A minibinder against ribonucleoside-diphosphate reductase

A histidine sat on a helix near the end of the target chain, offering a flat ring to lean on and backbone atoms to bond with. Around it lay small nonpolar side chains, an acidic loop, another helix and the chain's tail. This was our site on ribonucleoside-diphosphate reductase from Enterovirga sp. DB1703, whose sequence here may be just one domain of the enzyme.

The target sequence was: MTRSRLPQRRICERFDMTRGNIGYAVTVGFDGSSPREIFVSTHRNTGEMTALARDAAILASLALQYGCPLHVMQAALTRESDGTAAGLAGAVIDQIIERGIAA

The starting binder, 79 residues long, was: MTPEEAERAAYDAQRRALRAHRSMKERGAPPSELRRVADYRRELGSLVRDYMARGGAAPDEFARKLQRVIDRIERVASS

The two are predicted to dock like this:
């Protein structure tokens, strides 16, 4: 019988970020200590930007659920020459990692 | 080391690199130093992707390479 560690009681973590003068609320949902899903909502009511943010979050969540860790997603996503994330998905993942929210 | 330890090392290195680069930007570091760190961060990302593409073979070697790159990043960031 394998000894199990105590589960972490982290149901979700939330933070705000800004990109391109648009505010986003980011929520990371956990299953125990493992990040399982990412939600991104905007404070602005724009259909196109909301849909792009939602799709990015859905794809990142699917990647997590199929076993792709956040640091691998970060390594794969597009970068500008100055090292900044080229898109919203990369910017969100950078913030999650920088804040230390998921190991 | 274990594959789990190697993955934690990769996450930690990526986090440290992001924080170092942000710190440099906040203090107004010279453009050439910012570019050098951006290049090292690309190298870090390539190491992670190569390790994953090879199924996590040789985690000790991977961790050593990560450490060398993050050491270079932090040296520039602190100068």

Every structure and binding effect described here was predicted by computer, and none was measured at the bench.

The binder began with two helices facing the site. Its first helix ran from that histidine, the target's H71, across to I97, E98 and the tail. Its second lay against the target's V72 and A75 and the loop from R79 to G83. Each mutant carried one mutation and was compared with the running best, initially the starting design.

1. We began with Y to I at position 11, and the mutant ranked far worse. On the binder's first helix, Y11 had rested against the target's H71, I97, A102 and A103 and hydrogen-bonded to the backbone of A102. With isoleucine, no reliable pose emerged. A shorter, branched side chain probably could not span that surface, and it had no group to make the bond.

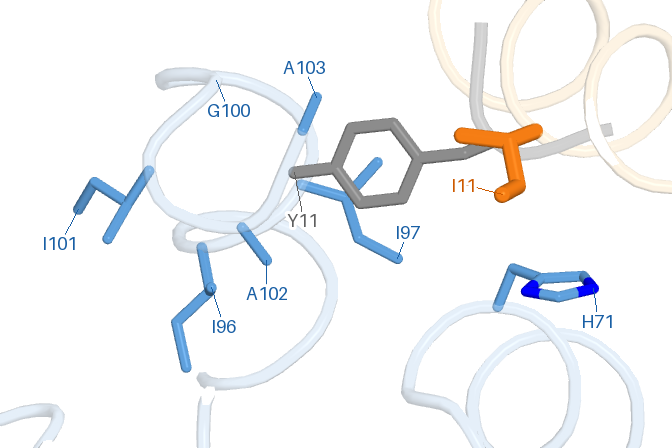
Y to I at binder position 11, near target H71, I97 and A102, with the old side chain in gray, the new one in orange and target residues in blue. These views use one predicted model apiece and draw its polar contacts as dashes; some don't hold up in repeat predictions, and the text doesn't count them.

2. With Y to T at position 11, predicted affinity decreased sharply. Again the complex could not be modelled with confidence. Threonine kept a hydroxyl, but held it close to the helix, presumably too far from the target's tail, and offered no ring to pack with.

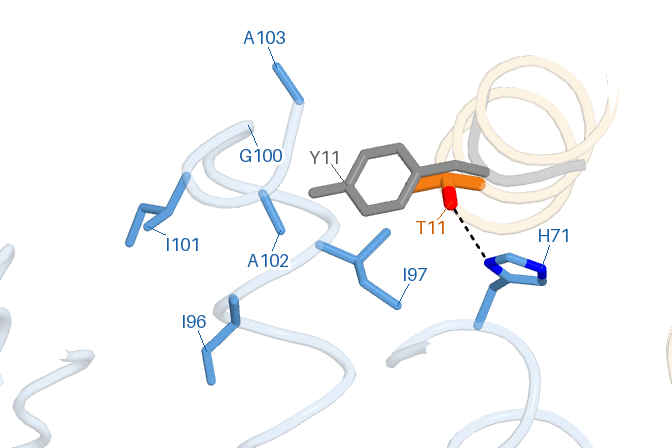
Y to T at binder position 11, with target H71, I97 and A102.

3. Changing L to H at position 18 also ranked far worse. This first-helix leucine had nestled against the target's D94, I97 and E98, and the mutant had no dependable placement. Even acidic residues have greasy carbon stems, so a polar ring may have been a poor substitute for leucine on this patch.

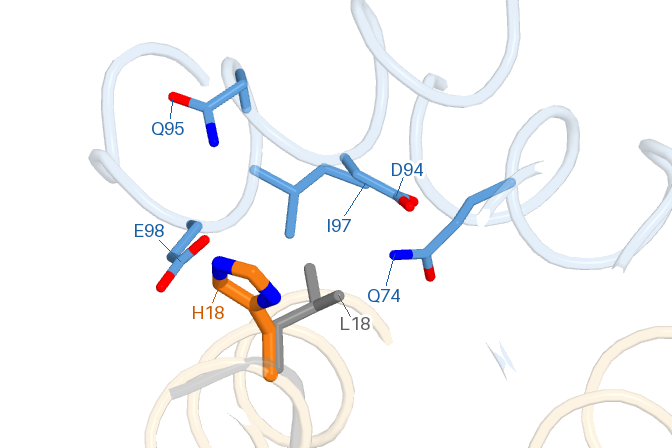
L to H at binder position 18, laid onto the earlier design's pose, with target D94, I97 and E98.

4. Next came R to H at position 41, which ranked about the same. On the second helix, R41 had hydrogen-bonded to the backbone of the target's G83, but had also brought its positive charge close to the target's R79. Histidine only grazed Q74 and R79, while the binder's H21 gained a bond to the backbone of target D82. Gains and losses may have cancelled, and the running best stayed put.

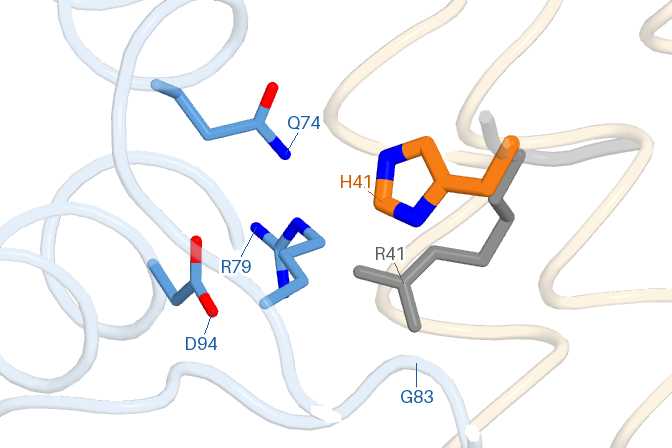
R to H at binder position 41, with target Q74, R79 and G83.

5. For R to T at position 35, predicted affinity decreased. The second-helix arginine had made no lasting contact with the target, yet the mutant yielded no trustworthy pose. The contacts did not explain this, although threonine is generally less comfortable in a helix.

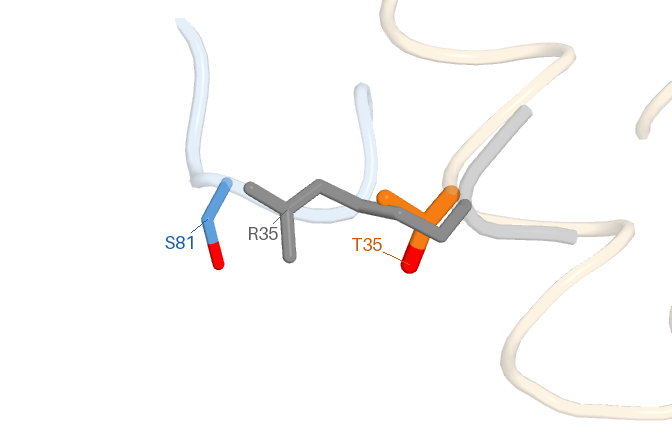
R to T at binder position 35, with target S81.

6. The mutation Y to F at position 11 ranked far worse. Phenylalanine preserved the ring and removed only the hydroxyl, and still the binder could not be placed with any certainty. That suggested packing alone was insufficient here, and that the bond to the target's tail helped fix the pose.

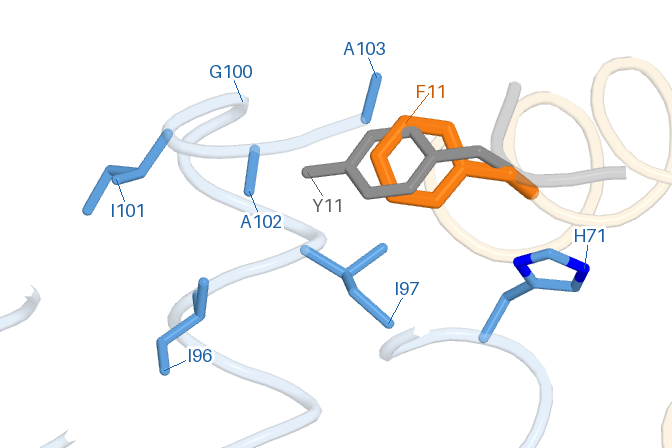
Y to F at binder position 11, with target H71, I97 and A102.

7. When we came to R to K at position 49, predicted affinity increased. The arginine, on the second helix, had touched the target's A75 and hydrogen-bonded to its backbone. Lysine kept the packing and the charge without the bond. Perhaps its slimmer tip fitted more easily, but the contacts gave no clear reason. This mutant became the running best.

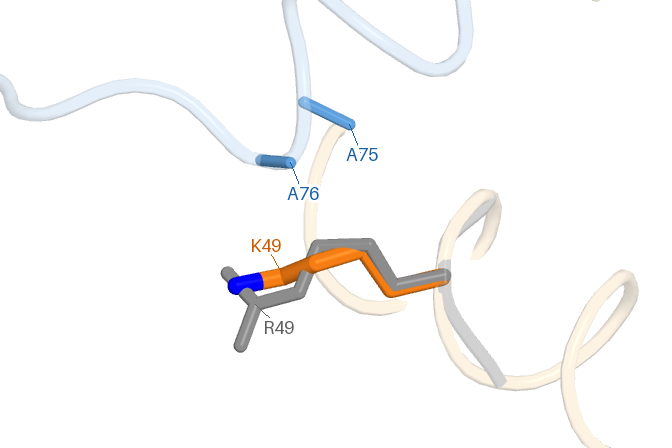
R to K at binder position 49, with target A75 and A76.

8. On that background, K to R at position 25 ranked better. Late in the first helix, the lysine had only brushed the target's T84. Arginine formed a hydrogen bond to the backbone of target D82, plausibly because its broad tip offers more ways to reach a carbonyl. The mutation was carried forward.

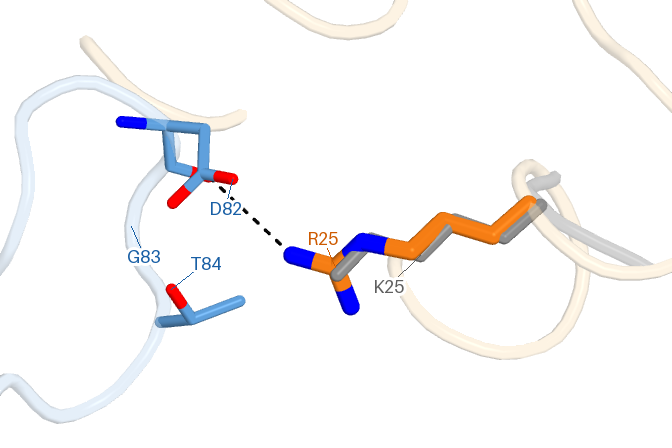
K to R at binder position 25, with target D82, G83 and T84.

9. Predicted affinity increased with R to M at position 41. Methionine gave up the bond to the target's G83 and merely skimmed R79 and G83, but it removed the like-charge pairing with R79. Elsewhere, the binder's Q14 gained packing and a backbone bond with target H71, and its H21 bonded to the backbone of D82. Since histidine had also relieved the repulsion without a net gain, methionine's flexibility or the tighter Q14 contact probably contributed too. M41 joined the running best.

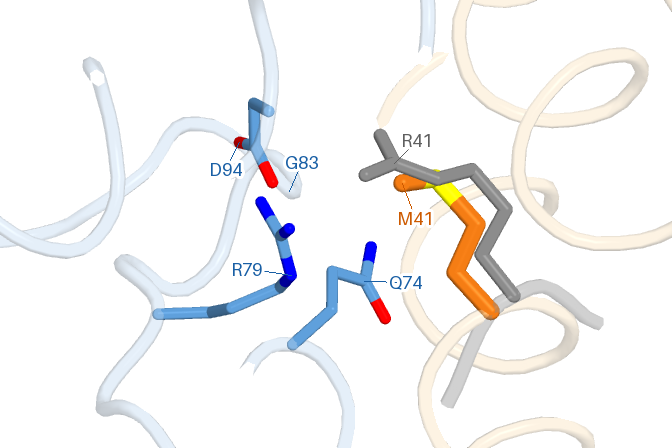
R to M at binder position 41, with target Q74, R79 and G83.

10. The mutant with G to S at position 45 ranked better. Glycine, in the second helix, had scarcely reached the target's A75, whereas serine packed against it. A small side chain likely filled a gap, and may have steadied the helix as well. This became the running best, now carrying K49, R25, M41 and S45.

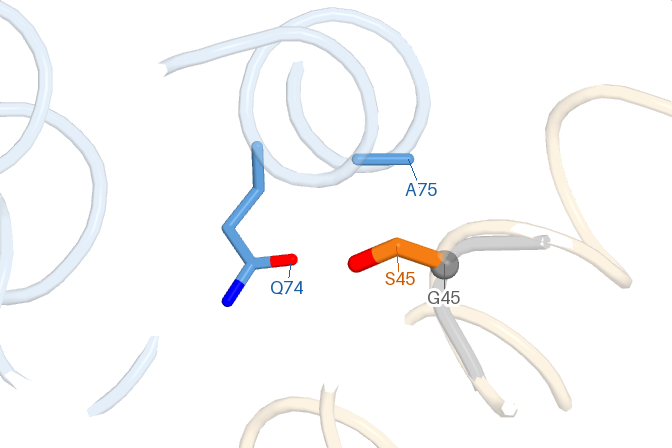
G to S at binder position 45, with target Q74 and A75.

11. Shortening Q to N at position 14 brought a large decrease in predicted affinity. From the first helix, glutamine had packed against the target's H71 and Q74, bonding to the backbone of H71 and to Q74. Asparagine, with the same amide one carbon closer in, made only glancing contact. The binder's V48 also lost H71, and its Y11 traded contacts with G100 and I101 for a bond to A102. Reach seemed essential.

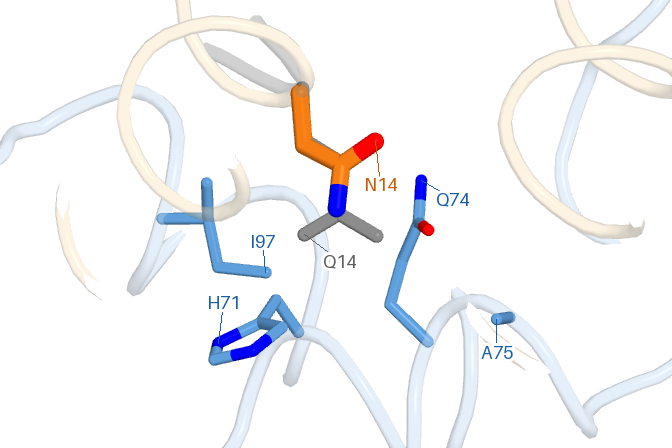
Q to N at binder position 14, with target H71, Q74 and I97.

12. Tried again on the current running best, Y to F at position 11 ranked worse. By now the tyrosine was bonding to the backbones of the target's I96 and I101. Phenylalanine retained the packing against I97, G100, A102 and A103 but lost those bonds. With a pose to inspect this time, the hydroxyl stood out as the likely missing piece.

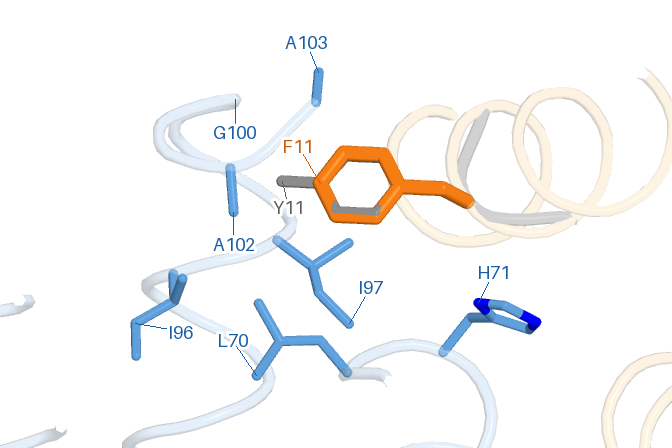
Y to F at binder position 11, with target I96, I97, G100, A102 and A103.

13. After R to Y at position 25, predicted affinity decreased steeply. In the running best, R25 by then only grazed the target's T84, so lost contacts hardly explained why no credible pose was found. A stiff, neutral ring may suit the edge of this acidic loop less than a flexible positive chain.

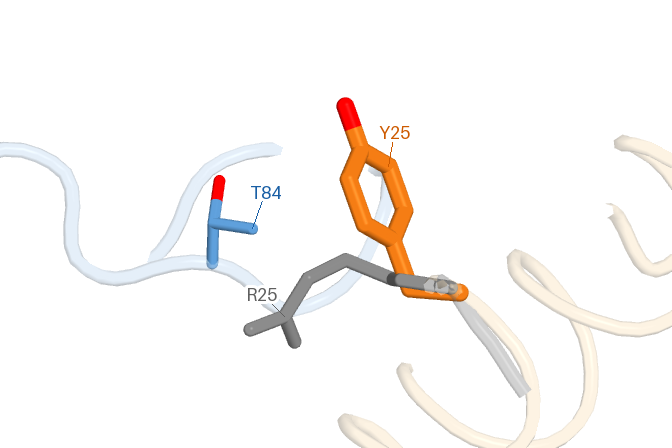
R to Y at binder position 25, laid onto the earlier design's pose, with target T84.

14. Going from A to L at position 38 ranked far worse. Both side chains packed against the target's D82 from the second helix, but the effects appeared farther away. The binder's R15 lost its bond to the backbone of E98, and its Y11 slipped from G100 and I101 to bond with A102. The extra bulk may have levered the binder out of position.

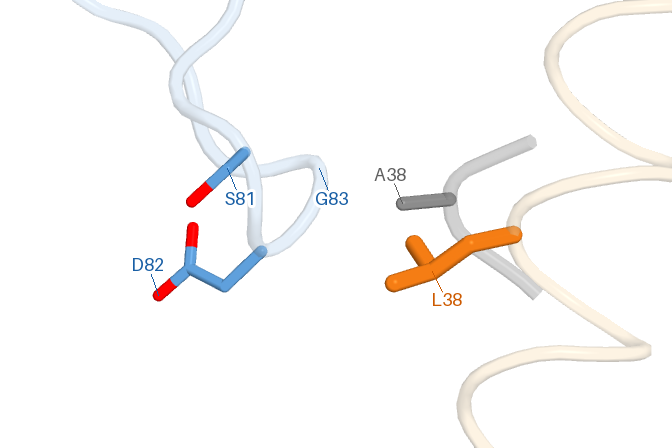
A to L at binder position 38, with target S81, D82 and G83.

15. Predicted affinity was essentially unchanged by M to Q at position 52. Glutamine lay against the target's V72 just as this second-helix methionine had, suggesting that similar length mattered more than polarity. The running best kept methionine.

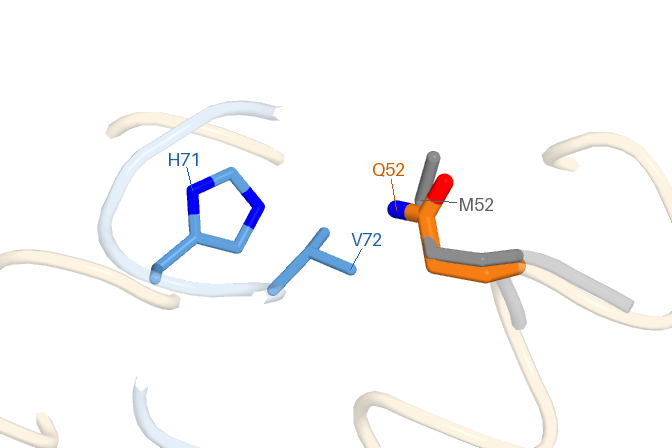
M to Q at binder position 52, with target H71 and V72.

16. With R to M at position 15, the mutant ranked far worse. The first-helix arginine had packed against the target's I97, E98 and G100 and bonded to the backbone of E98. Methionine kept contact with I97 and E98 only, and the binder's Y11 lost its hold on G100 and I101. Arginine's tip probably anchored this end of the target helix and helped seat the tyrosine.

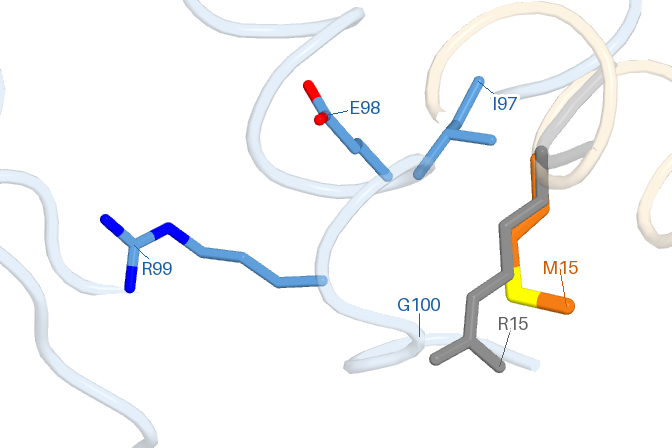
R to M at binder position 15, with target I97, E98 and G100.

The overall best was therefore mutant 10, combining K to R at 25, R to M at 41, G to S at 45 and R to K at 49. It ranked far better than the start, and its interface was predicted with confidence.

Its sequence was: MTPEEAERAAYDAQRRALRAHRSMRERGAPPSELRRVADYMRELSSLVKDYMARGGAAPDEFARKLQRVIDRIERVASS

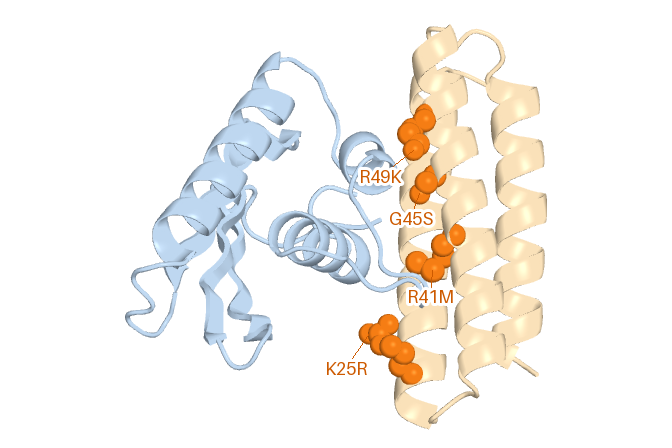
The final complex, with the target in pale blue, the binder in pale orange and the side chains that differ from the start as orange spheres.

So what did this target want? The predictions favored an interface carried by the binder's first helix: tyrosine at 11 for both ring and hydroxyl, glutamine at 14 to reach target H71 and Q74, arginine at 15 for the E98 backbone, and nonpolar leucine at 18 against I97. The binder's R22 also formed a salt bridge with E98, though it was never varied.

Around that core, the predictions favored arginine at 25, neutral and flexible methionine at 41, and serine at 45 and lysine at 49 against target A75, while position 52 accepted methionine or glutamine. They argued against bulk at 38, tyrosine at 25, threonine at 35 and, above all, shortening the side chains at 11, 14 and 15 or removing their hydrogen-bonding groups.